The target is a DUF4325 domain-containing protein from Hyphomicrobiales. Its site combines charged, mostly helical surface with loop backbone and a few hydrophobic side chains, and the binder is a nanobody. All structures and binding outcomes described here are computational predictions rather than measurements.

Target sequence: MTALSAHTGSLPKRNSAIDQVDVGRDFSKTTGGRYRKLGPFSGEQFRQEWLVPKMKSAIETGERFRVRIDTVSRSYQPSFLDEAFAGLVRDEGFSKPDVQRLLVIVSDEPRFQKYKALAESYINSVN

Starting nanobody: QVQLQESGGGLVQAGGSLRLSCTVSGRTFSLKTMGWFRQAAGKGREFVAAMRWSDGKTYHTDSVKGRFTISKDSAKNTMYLQMNSLKPEDTAVYYCAHSYAYNKPGEEKRYDNWGQGTQVTVSS

Numbering runs sequentially along each chain, with no antibody scheme. The site draws on two stretches of the target, Lys56 to Gly62 and Arg90 to Arg101, which the nanobody meets with its CDR1 and CDR3 loops. Each step makes one swap in the baseline, meaning the best design so far, and is compared with it.

Step 1, Tyr102→Thr in CDR3, is favored by the calculation and becomes the baseline. Both residues make a backbone-to-backbone hydrogen bond with target Gly93 and rest against target Ser95, so neither contact needs the ring. Threonine's branched side chain may help hold the backbone in a suitable shape, but the contacts do not explain the gain. Elsewhere, binder Lys32 now lies near the like-charged target Arg101.

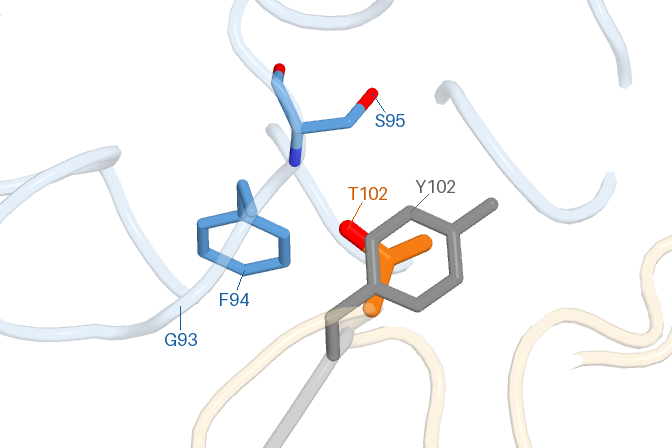
Tyr102→Thr beside target Gly93, Phe94 and Ser95, with the old side chain gray, the new one orange and target residues blue. Throughout, dashed lines are the polar contacts of just the one model drawn; the text follows the consensus of the predictions, so the two can differ.

Step 2, Asp112→Glu in CDR3, is a predicted loss, so aspartate stays. Either acid lies against target Lys56 and forms a salt bridge with it. Glutamate is one methylene longer and may pay more in flexibility or strain to make the same pairing.

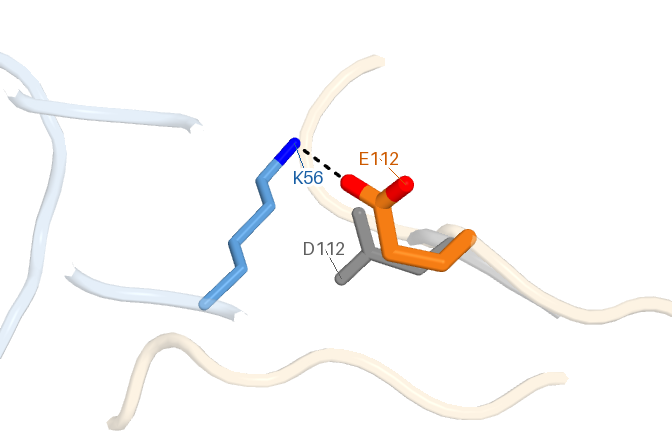
Asp112→Glu beside target Lys56.

In step 3, Tyr100→Trp in CDR3 gives a much poorer predicted binder. The baseline tyrosine nestles against target Lys56, Ile59 and Glu60, and hydrogen-bonds to Glu60. With tryptophan, the nanobody cannot be placed reliably on the target. The larger ring lacks the hydroxyl and may also fit this surface badly.

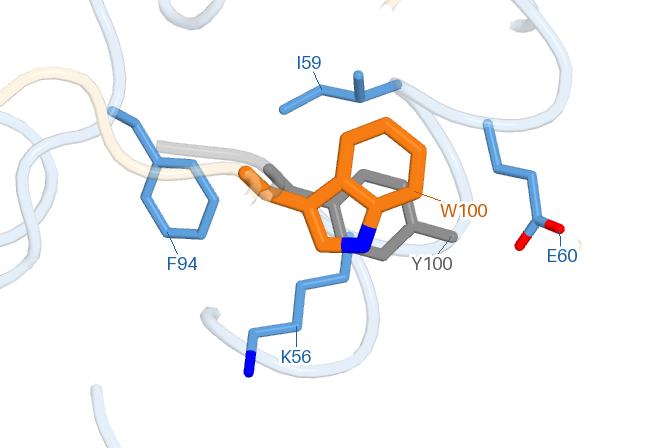
Tyr100→Trp among target Lys56, Ile59, Glu60 and Phe94.

Step 4, Tyr100→Arg, is strongly disfavored by the calculation. Arginine could in principle pair with target Glu60, yet no dependable complex emerges. It gives up the ring that covers target Ile59 and would bring positive charge near target Lys56, and either change could be costly.

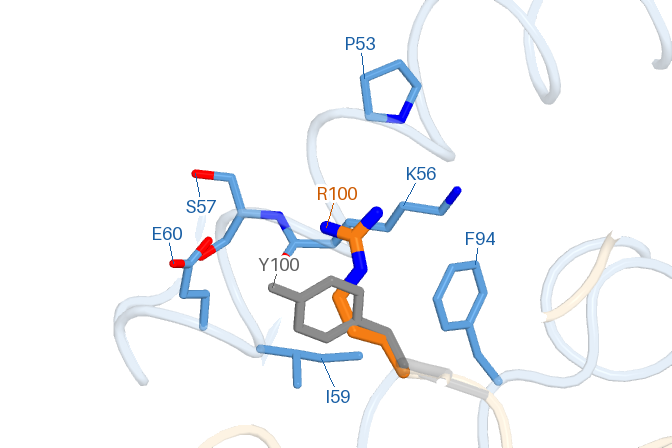
Tyr100→Arg laid onto the baseline pose, near target Lys56, Ile59, Glu60 and Phe94.

A large predicted loss follows Tyr100→Pro in step 5, and the binding mode is again uncertain. Proline restricts the backbone and offers neither tyrosine's reach nor its hydroxyl. Taken with tryptophan and arginine, this suggests that the position depends on tyrosine's particular combination of shape and hydrogen bonding. Tyr100 stays.

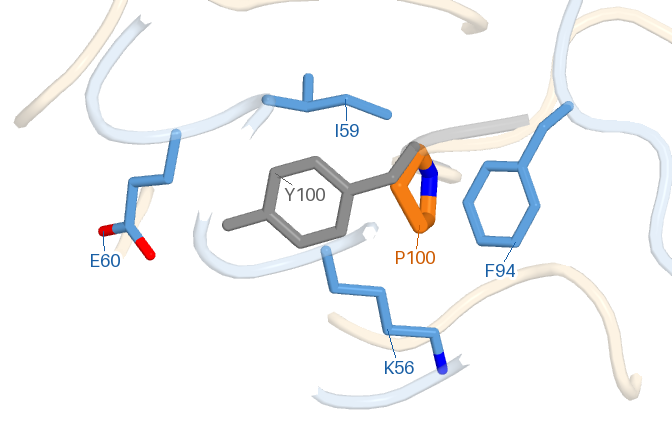
Tyr100→Pro laid onto the baseline pose, with target Lys56, Ile59, Glu60 and Phe94.

Step 6, Asp112→Asn, is predicted to diminish binding sharply. Asparagine is about the size of aspartate but neutral, so it cannot keep the salt bridge to target Lys56. The variant has no trustworthy placement, though so conservative a change in shape points to the missing charge as the cause.

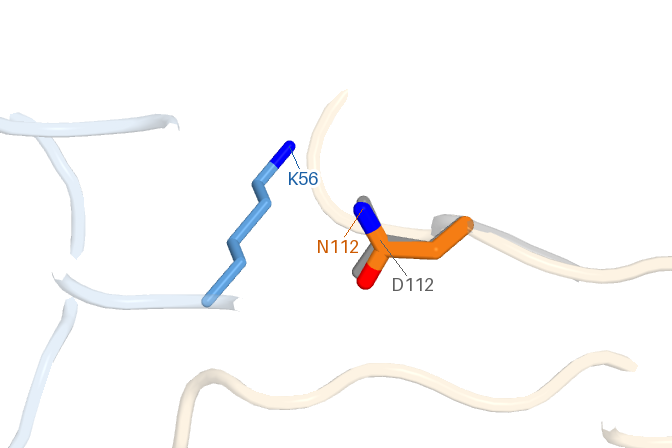
Asp112→Asn superimposed on the baseline pose, beside target Lys56.

In step 7, Lys104→Asp in CDR3 is heavily disfavored by the calculation. The lysine donates a hydrogen bond to the backbone of target Arg90, whereas the variant settles into no clear arrangement. Aspartate cannot donate that bond, and the nearby target Asp91 may repel it. The baseline is unchanged.

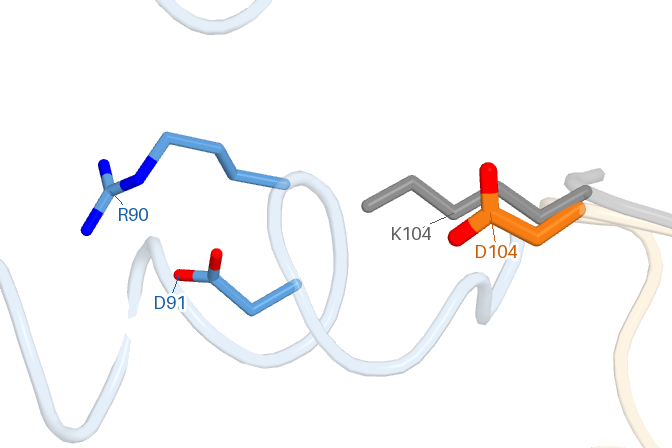
Lys104→Asp superimposed on the baseline pose, near target Arg90 and Asp91.

Step 8, Arg110→Phe in CDR3, brings a large predicted gain and joins Thr102 in the baseline. Arginine hydrogen-bonds to the backbone of target Asp91 and Glu92 and leans on Glu92. Phenylalanine keeps only the packing against Glu92. Exposed hydrogen bonds compete with water and can be worth little, while a flat, less flexible ring may cover the carbon portion of glutamate more effectively. A charged target residue can thus serve as a packing surface.

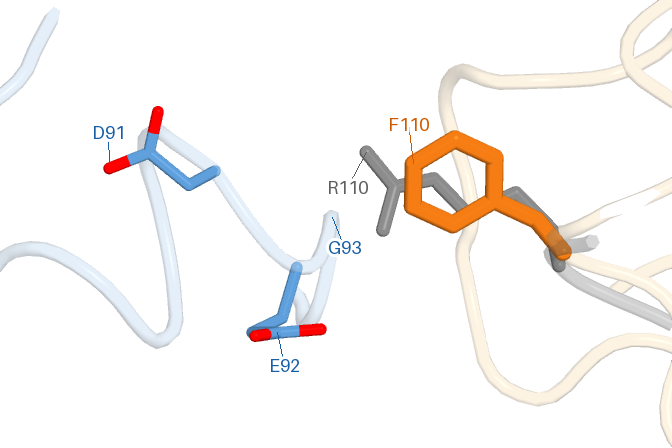
Arg110→Phe beside target Asp91, Glu92 and Gly93.

With Ala101→Asn in CDR3, step 9 yields a far poorer predicted binder, and alanine is kept. Alanine sits against target Gly93, just beside the backbone hydrogen bond made by binder Thr102. No reliable structure is found with asparagine. Plausibly the chains approach too closely here to admit a larger, polar group.

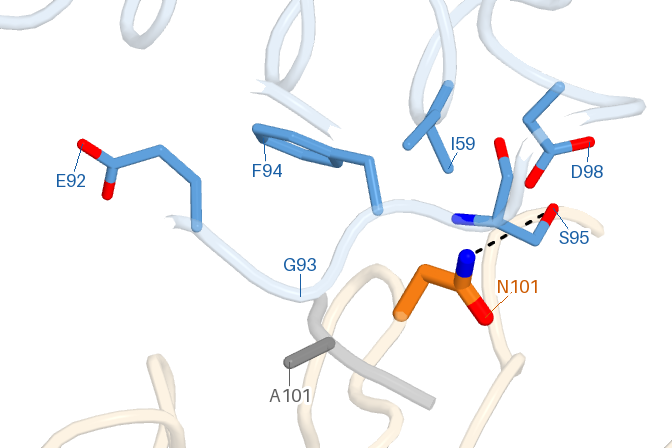
Ala101→Asn with target Ile59, Asp98 and the stretch from Glu92 to Ser95.

Step 10, Arg27→Gln in CDR1, leaves predicted binding about the same and is not carried forward. Arginine only grazes target Glu60 and Thr61, and glutamine makes no lasting contact. This charge at the rim appears to contribute little, despite the acid nearby.

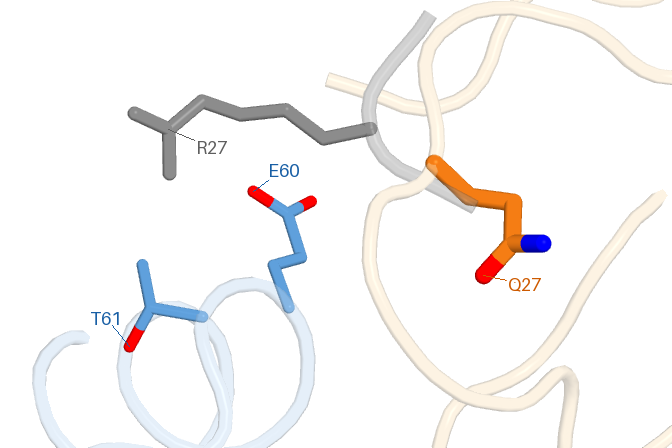
Arg27→Gln near target Glu60 and Thr61.

Step 11 makes Asp112→Asn in the baseline that now carries Phe110, and the result is a large predicted loss. This time the contacts can be read: the salt bridge is gone, and asparagine merely brushes target Lys56. Since glutamate keeps the bridge and costs less in its own comparison, charge seems to matter most here, and length second. Asp112 stays.

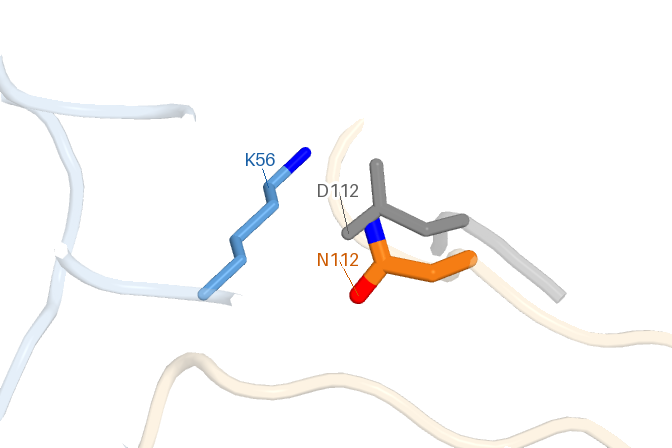
Asp112→Asn in the Phe110 background, beside target Lys56.

Lys104→Leu, in step 12, is predicted to diminish binding greatly. In this baseline the lysine makes only glancing contact with target Arg90, Asp91 and Gly93, yet with leucine the complex is no longer well defined. Such light contacts do not account for the effect. Both leucine and aspartate remove a positive charge, so attraction to the acidic target Asp91 and Glu92 may be what is lost.

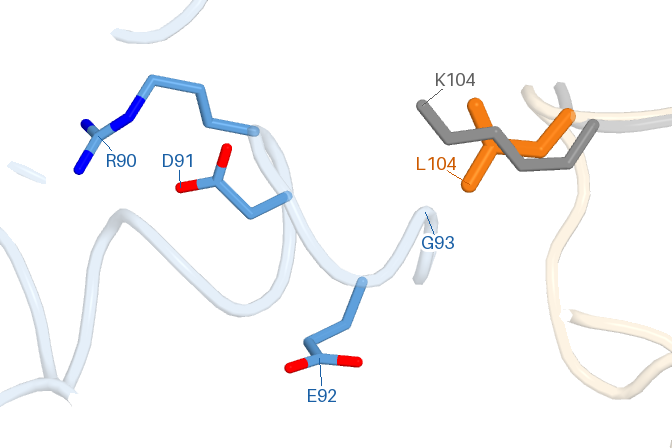
Lys104→Leu near target Arg90, Asp91, Glu92 and Gly93.

Step 13, Phe110→Ala, is strongly disfavored by the calculation. Alanine loses the packing against target Glu92 and finds no other consistent partner. Elsewhere, binder Lys104 gains a hydrogen bond to the backbone of target Asp91, and binder Lys32 is no longer close to target Arg101, but these changes do not compensate. The benefit of Phe110 therefore probably comes from the ring itself, beyond simply removing arginine.

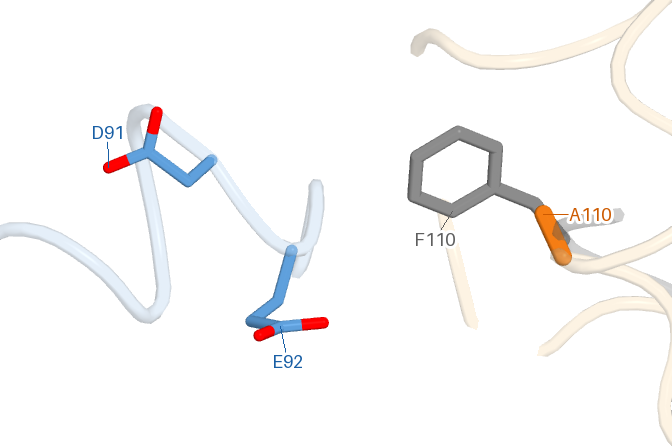
Phe110→Ala beside target Asp91 and Glu92.

In step 14, Lys32→Leu in CDR1 makes a much poorer predicted binder. Lysine lies along target Ile59 and forms a salt bridge with target Asp98, close to target Arg101. Leucine scarcely reaches Ile59 or Asp98, and binder Ser30 also loses its contact with Ile59. The salt bridge and packing apparently outweigh any repulsion from Arg101, and Lys32 stays.

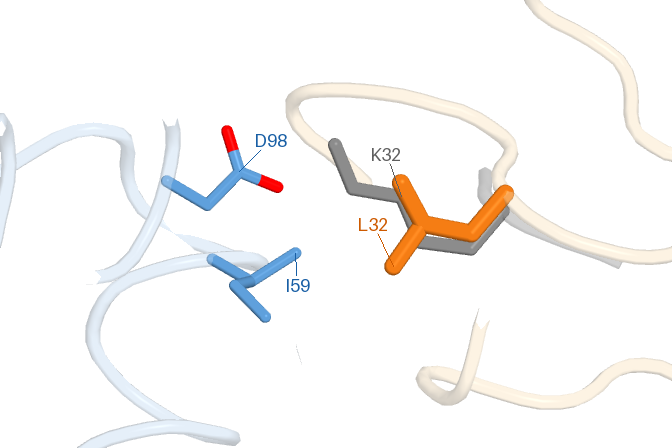
Lys32→Leu with target Ile59 and Asp98.

Step 15, Phe29→Leu in CDR1, is roughly neutral in the calculation, so phenylalanine remains. Its ring rests on target Thr61 and Gly62. Leucine keeps the Thr61 contact and adds a backbone-to-backbone hydrogen bond with target Glu60, while binder Ser30 slips off target Ile59. These small gains and losses may cancel.

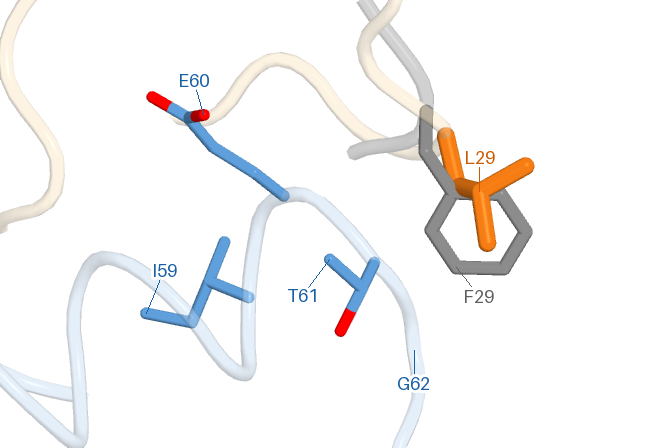
Phe29→Leu beside target Ile59, Glu60, Thr61 and Gly62.

The best design overall is Tyr102→Thr/Arg110→Phe. It is a far better predicted binder than the starting nanobody, although its interface is modelled with only moderate confidence.

Final nanobody: QVQLQESGGGLVQAGGSLRLSCTVSGRTFSLKTMGWFRQAAGKGREFVAAMRWSDGKTYHTDSVKGRFTISKDSAKNTMYLQMNSLKPEDTAVYYCAHSYATNKPGEEKFYDNWGQGTQVTVSS

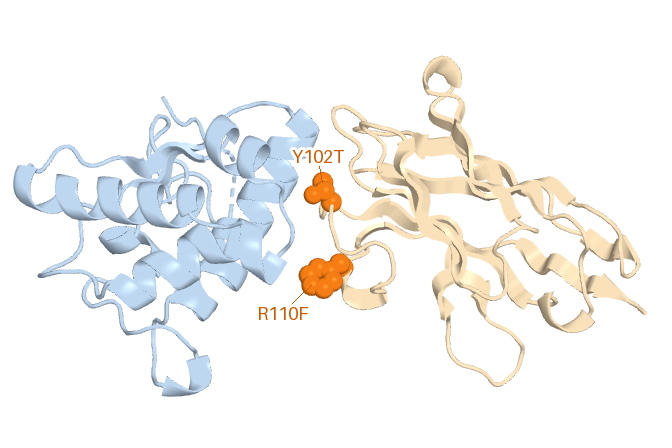
The whole final complex, with the target pale blue, the binder pale orange and the side chains from Tyr102→Thr/Arg110→Phe as orange spheres.

Against this target, the predictions favor a binder with tyrosine at 100, packed against target Lys56, Ile59, Glu60 and Phe94 and hydrogen-bonded to Glu60. They also favor complementary charges: a short acid at binder position 112 for target Lys56, lysine at 32 for target Asp98, and lysine at 104 near target Asp91, though its role is less clear. Along target Gly93 they prefer compact binder residues, with alanine at 101 and threonine at 102, whose backbone supplies the hydrogen bond. At binder position 110 they prefer an aromatic ring lying on target Glu92.

The calculation disfavors removing those charges, lengthening the acid at 112, placing asparagine at 101, shrinking 110 to alanine, or replacing Tyr100 with tryptophan, arginine or proline. Binder positions 27 and 29 look more forgiving, on the evidence of one swap each.